# Designing a minibinder against HupH

The target is a gammaproteobacterial protein containing the C-terminal domain of HupH, a hydrogenase expression protein. Its site comprises an N-terminal stretch with a short strand, the following helix and an arginine-rich loop.

Target sequence: MPHLSDIPVCVDLNDNKESNLAIAKTVLNEIRALIAQLINSGKTGAIDLRQRPRMRAETYQYLKDALSSGEVTAVVDAAVKVEVRETRYPGVWWLTHLNEQGAIVTEIIEITEIPEILKPHIADMRAGLKRFDQILADFTSHEESPTTLN

Starting binder, 87 residues: SEEEEAREVAQRIGELLLKLVKGEITPEEQKELNENILKLKEFLIKRYEQLPEGATLFEPFGKHGDYELYVIMDHSTLHIIFEPIPQ

This is the structural model for those sequences.
């Protein structure tokens, strides 16, 4: 296990290019740790990219290039729109939250088997079941006319 | 306090880095720069050890002339970044 006192110190005096790569590398290292955590313990994790300091367009582009794309995309089209994109790395998902004007509000890397936003909330499922019961009640009314008894 | 000491060390680092980018740093000042960088590393290691495994430490240390100074640290590298402030 490397000792922190032995890590190198890099003094970066350039314009934004070297710092963009360094910042992107820190995100990738965190993702690696979260993937390992998911594999070893089942614990999920997330990184809110919009709350990280010094995230620039070039930094986002380096991350997008490094994580690439997988096979799955999804859109949750509700009061806020969430675009969900699988990266090339199983368990690593890129989520983009958009406001009504289409501007990005939040970008999150979620490390999980399936992002939580794709799972229906139990309250929504219960409401849906009530609507489904109404369909069935309609069929029951059509199936059975009132019976006249003697 | 340790935070105040780290701020003073970082202040001096920024002053010396400004001389370095202007080509005005002396050999004695370069030695002083290296010594202050090691002092700052010691302070940052203590802060980093309090973070969860795999975390990133980011700390801004202010502006010096047309440059800004900040650090980024993870388990593998300490980056001391001294870069021009965008327009």
């Amino acid at each position: 296990m490397p000792h922190l006192s032995d890590i190198p110190v890099c003094v970066d005096l350039n314009d934004n290019k070297e710092s963009n790569l360094a910042i992107a590398k820190t995100v990738l290292n965190e993702i690696r740790a979260l993937i390992a955590q998911l594999i070893n313990s089942g614990k999920t994790g997330a990184i809110d990219l919009r709350q990280r300091p010094r995230m620039r367009a070039e930094t986002y582009q380096y991350l997008k290039d490094a994580l690439s794309s997988g096979e799955v995309t999804a859109v949750v089209d509700a009061a806020v729109k969430v675009e969900v994109r699988e990266t090339r790395y199983p368990g690593v998902w890129w989520l983009t939250h958009l406001n009504e004007q289409g501007a990005i509000v939040t970008e999150i890397i979620e490390i999980t088997e399936i992002p939580e936003i794709l799972k229906p909330h139990i309250a929504d499922m219960r409401a849906g079941l009530k609507r489904f019961d109404q369909i069935l009640a309609d069929f029951t009314s059509h199936e059975e006319s009132p019976t006249t008894l003697n | 306090s340790e935070e105040e000491e780290a701020r003073e060390v970082a202040q001096r680092i920024g002053e010396l880095l400004l001389k370095l980018v202007k080509g005005e740093i002396t050999p004695e000042e370069q030695k002083e720069l290296n010594e202050n960088i090691l002092k700052l590393k010691e302070f940052l290691i203590k802060r980093y050890e309090q973070l969860p495994e795999g975390a990133t430490l980011f700390e801004p240390f202010g502006k010096h002339g047309d440059y800004e100074l900040y650090v980024i640290m993870d388990h593998s590298t300490l980056h001391i970044i001294f870069e021009p402030i965008p327009q």

All structures and binding effects here are computed, not measured. Each candidate is made from the incumbent, the best design so far, and compared with it. Residues belong to the binder unless marked as the target's.

Initially, binder strand 3 pairs with the target's strand through the backbones of L78, I80 and F82. Helix 2 covers target L4 and S5, while strands 1 and 2 face the target's helix and loop.

## The face of the sheet

Problem: Gain, loss or no change from E68Q+I81A+E83D?

Solution: No change is predicted, so the incumbent stays. Q68 gives up a salt bridge to target R54, and A81 leaves target S19. D83 bridges to target R54 instead of target R56, which may compensate.

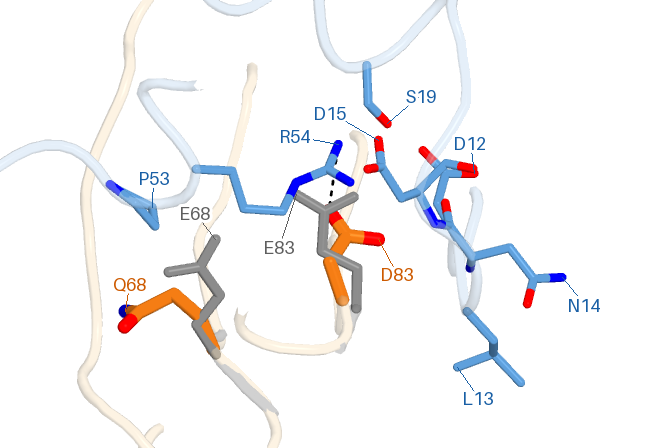
E83D and E68Q near target S19 and R54, with old side chains gray, new ones orange and target residues blue. Throughout, dashed lines are the polar contacts of just the one model drawn; the description keeps to bonds found in a majority of the models.

Problem: What does D74T+H79R+I81R do to binding?

Solution: It leaves predicted binding about unchanged and is not kept. Both arginines form salt bridges with target D12, but the binder shifts, and hydrogen bonds to target N29 and E30 disappear. The gains and losses plausibly cancel.

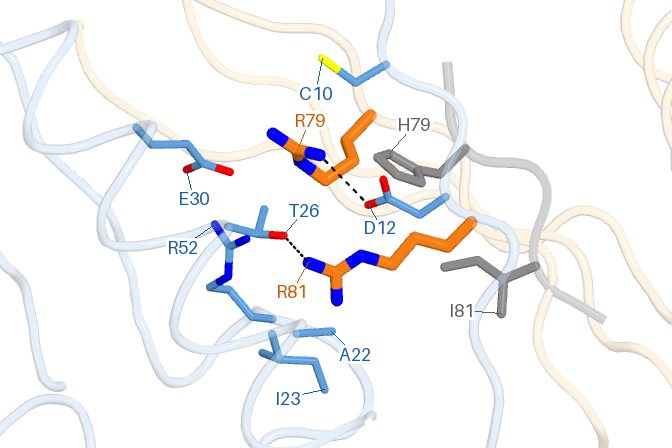
I81R and H79R near target C10, D12 and I23.

## Around the target's N-terminus

Problem: Which binds more tightly, I45W+F58W+H75S or the incumbent?

Solution: The incumbent, by prediction. There, I45 rests against target L4 and S5, F58 meets target P53 and R54, and H75 is peripheral. Tryptophans may crowd these spots, but the candidate cannot be placed reliably enough to tell.

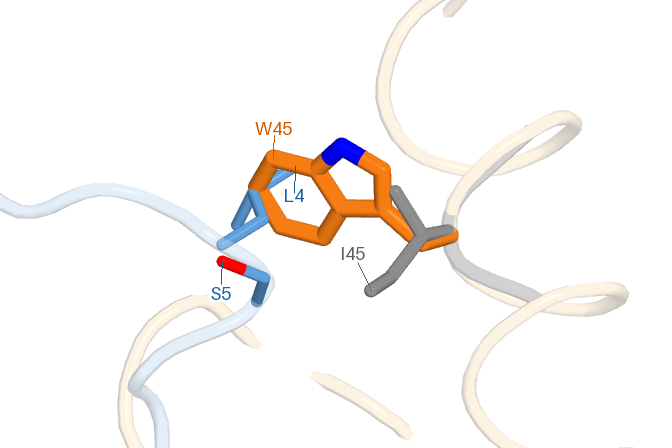
I45W overlaid on the incumbent's pose, beside target L4 and S5.

Problem: If built, would E49Q+M73T+S76D beat the incumbent?

Solution: Probably not; it is predicted to fall short, with no dependable bound structure. E49 and M73 contact target L4 and I7 respectively, while S76 only grazes the site. A short, polar threonine may cover target I7 poorly.

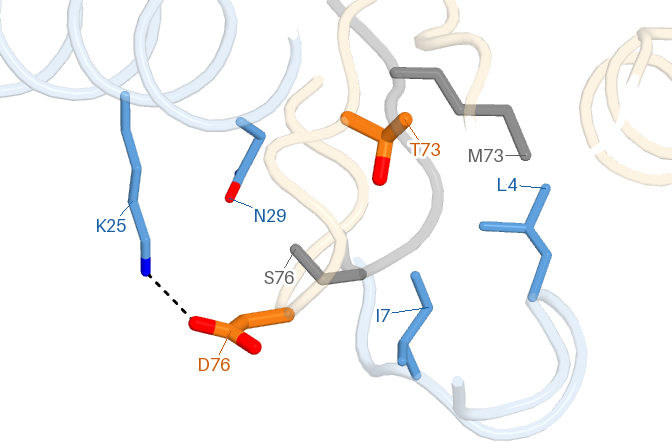
S76D and M73T near target L4, I7 and K25.

Problem: Suppose we introduce G54A+M73Y+I80V. What happens to binding?

Solution: Predicted binding decreases, and the docking becomes uncertain. Alanine could restrict the loop at G54, tyrosine could crowd target I7, or valine could reduce contact with target V9. These possibilities remain unseparated.

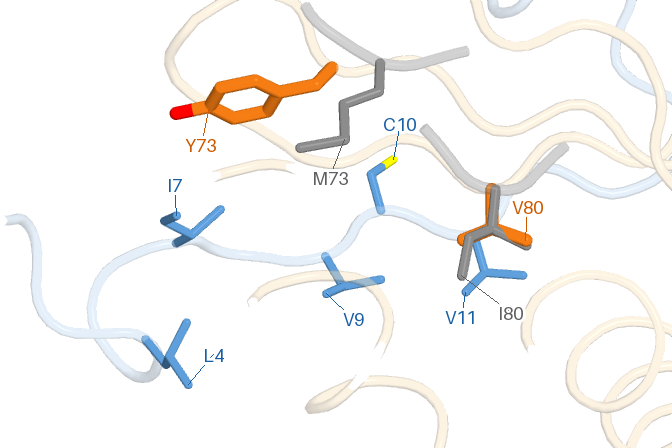
I80V and M73Y near target I7, V9 and V11.

## The sheet and its supporting helices

Problem: Gain, loss or no change from V9I+Y70I+H79R?

Solution: A predicted gain, and all three mutations enter the incumbent. Y70 contacts target R54, whereas branched I70 also reaches the nonpolar ring of target P53. R79 replaces a hydrogen bond to target D12 with a salt bridge, and I9 makes no lasting target contact.

F58, I72 and I81 gain packing against the target's helix, though some contacts elsewhere vanish. The sheet may sit better, but no single mutation can take credit.

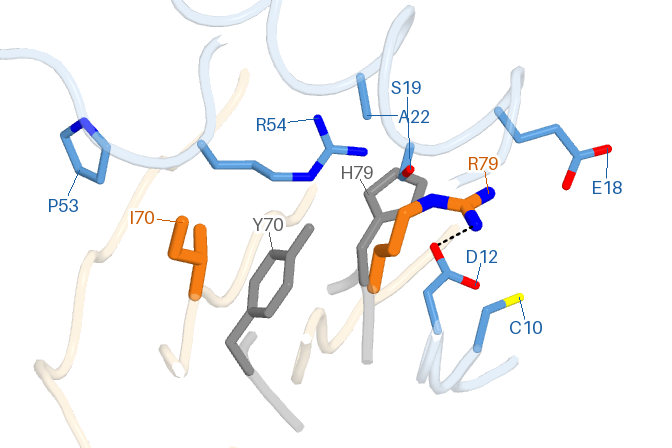
H79R and Y70I near target D12, P53 and R54.

Problem: How does A6V+P27E+M73V affect binding?

Solution: Modelled binding is about the same, so the incumbent stands. Positions 6 and 27 do not engage the target. V73 loses most of methionine's contact with target L4 and I7, perhaps offset by I45 reaching target I7.

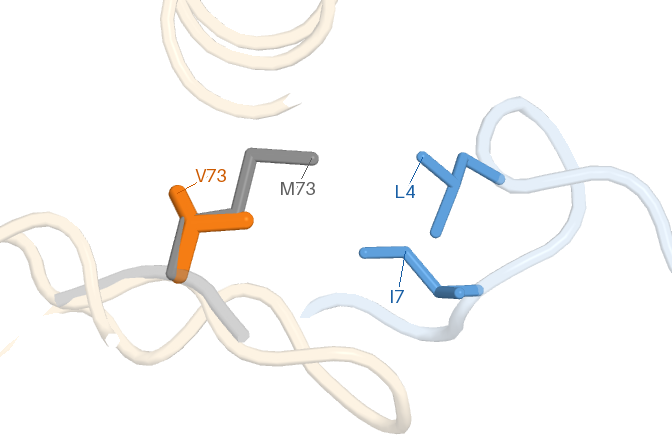
M73V beside target L4 and I7.

## The paired strands and their neighbours

Problem: Which holds the target more tightly, E68D+L78E+F82V or the incumbent?

Solution: The incumbent, by a wide predicted margin. Its L78 and F82 lie against target V9 and L13, while E68 now only skims the target's loop. Adding charge and shrinking a hydrophobic side chain may undermine the strand pairing, though no trustworthy complex emerges to show it.

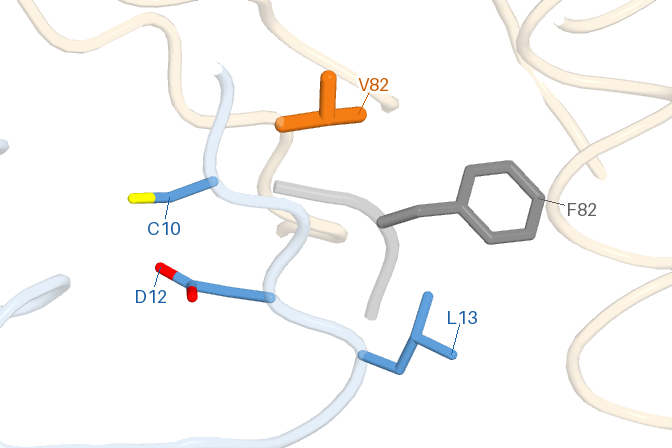
F82V overlaid on the incumbent's pose, near target D12 and L13.

Problem: Would E49A+D74L+I81L, once built, outdo the incumbent?

Solution: Probably not; it is expected to fall far short, and its placement is unresolved. L74 cannot keep the salt bridge from D74 to target K25. A49 may lose target L4, and L81 may fit differently against target S19 and I23.

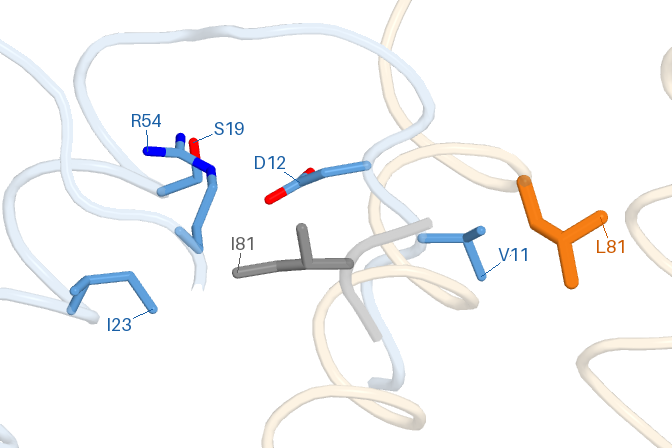
I81L overlaid on the incumbent's pose, near target S19 and I23.

Problem: What happens to binding with I37L+I45S+I80V?

Solution: Predicted binding stays put, as does the incumbent. L37 still meets target V9, and S45 keeps target L4. V80 loses target V9 but preserves the backbone pairing, so valine there seems tolerable, at least in this setting.

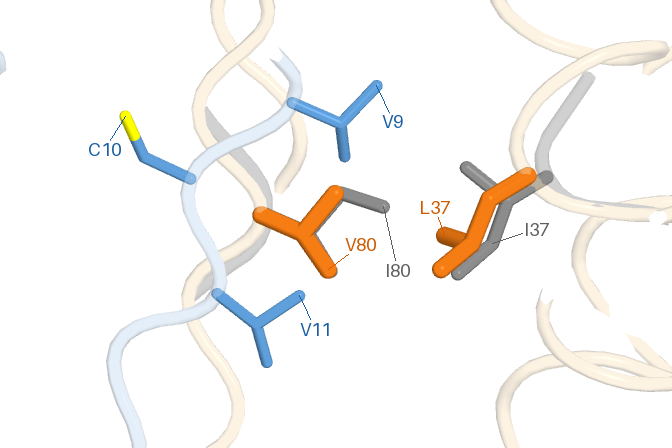
I80V and I37L beside target V9, C10 and V11.

Problem: Gain, loss or no change from I70V+T77W+L78Y?

Solution: A large predicted loss, without a credible docking. V70 shortens a side chain that meets target P53 and R54. Adjacent aromatics at 77 and 78 may be too bulky for pairing with target P8 through C10.

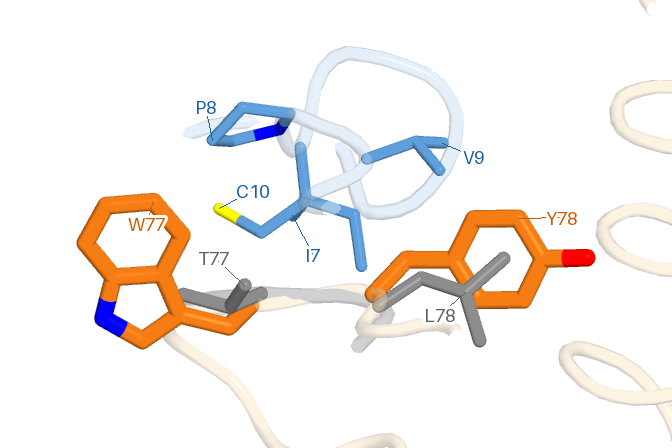
L78Y and T77W overlaid on the incumbent's pose, along target I7 through C10.

## The loops and the hydrophobic centre

Problem: What does A6V+T56I+P86V do to binding?

Solution: It greatly enhances predicted binding, and this candidate becomes the incumbent. T56 touches and hydrogen-bonds to target N29. I56 bonds to it through the backbone and adds packing on target K25, whose long aliphatic stem may suit isoleucine. V86 contacts target R56 as proline does, and V6 stays off the interface. The contacts point toward T56I, but nothing isolates it.

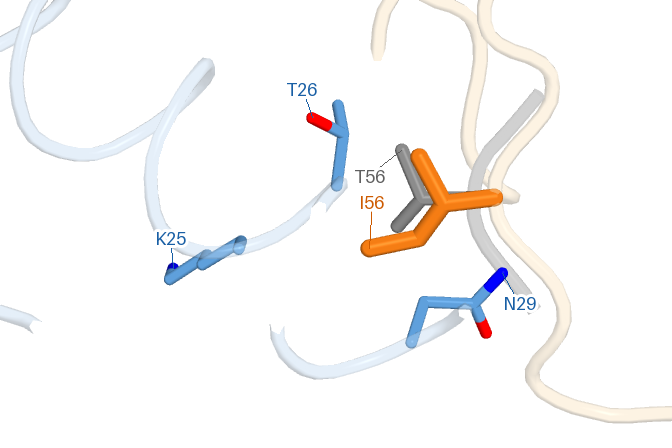
T56I beside target K25, T26 and N29.

Problem: Between L17G+Y67A+L78Y and the incumbent, which binds more tightly?

Solution: The incumbent is predicted to, by far; the candidate has no convincing bound arrangement. L17 and Y67 only brush target L13, so truncating them may mainly harm the binder's fold. Tyrosine again replaces the leucine against target V9.

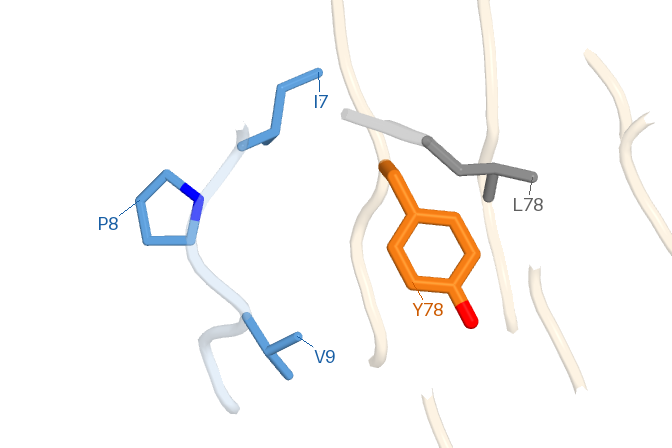
L78Y beside target I7, P8 and V9.

Problem: Assuming F58I+I70V+L78N were made, would it beat the incumbent?

Solution: Probably not; computed binding is much weaker and the geometry uncertain. F58 and I70 both span the target's helix and loop, and L78 covers target V9. Smaller or polar replacements probably erode this packing.

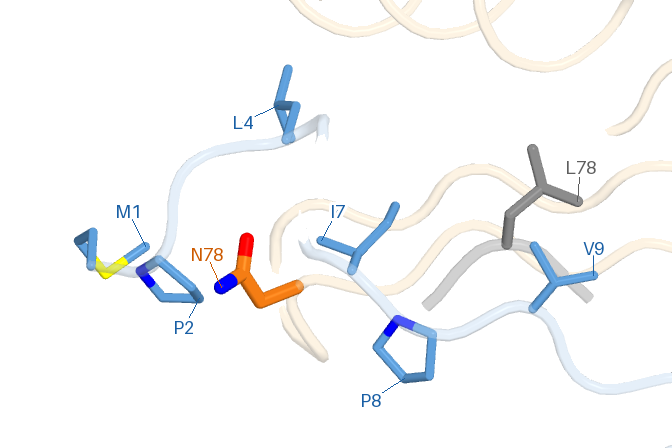
L78N overlaid on the incumbent's pose, near target I7, P8 and V9.

## The rim of the site

Problem: Suppose we introduce H75I+P84E+V86E. How does binding respond?

Solution: Predicted binding decreases sharply. Positions 84 and 86 both leave target R56: E84 lies against target D15 and K17, and E86 approaches target E18, suggesting charge repulsion. I56 and I70 also lose packing, while I75 remains marginal.

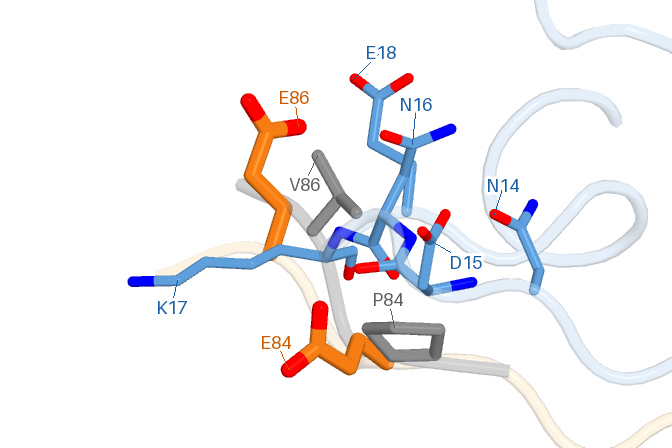
P84E and V86E near target D15, K17 and E18.

Problem: Gain, loss or no change from L17Y+E68F+M73Q?

Solution: A large predicted loss. The mutations replace a glutamate bonded to the backbone of target R54, put a polar group beside target L4 and I7, and add bulk near target L13. Without a reliable complex, the cause stays open.

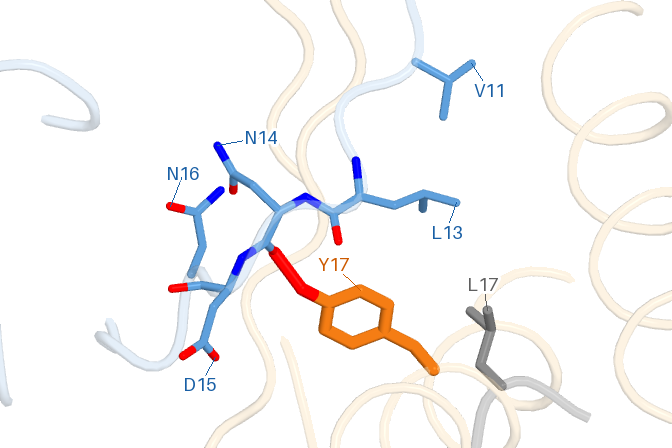
L17Y near target V11 and L13.

## The whole interface

The best design carries A6V+V9I+T56I+Y70I+H79R+P86V and is predicted to bind far better than the start.

Final sequence: SEEEEVREIAQRIGELLLKLVKGEITPEEQKELNENILKLKEFLIKRYEQLPEGAILFEPFGKHGDYELIVIMDHSTLRIIFEPIVQ

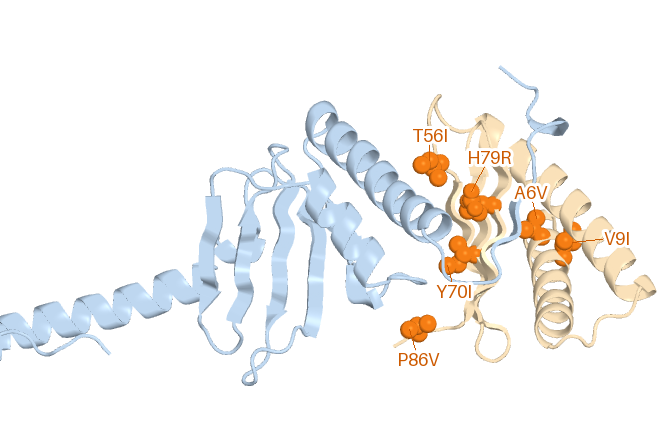
The final complex, with the target pale blue, the binder pale orange and mutated side chains as orange spheres.

The predictions favor a hydrophobic edge strand, with L78, I80 and F82 pairing with the target's backbone and covering target V9, V11 and L13. They also favor nonpolar side chains at 56, 58, 70 and 72 against the target's helix and loop, and arginine at 79 opposite target D12. K41 holds the backbone of the target's N-terminal stretch, while positions 45, 73 and 80 accept some smaller residues.

Because mutations come in groups, the warnings are inferences. The predictions argue against charged, polar or aromatic replacements for L78, tryptophans at 45 and 58, and acidic residues at 84 and 86 near target D15 and E18.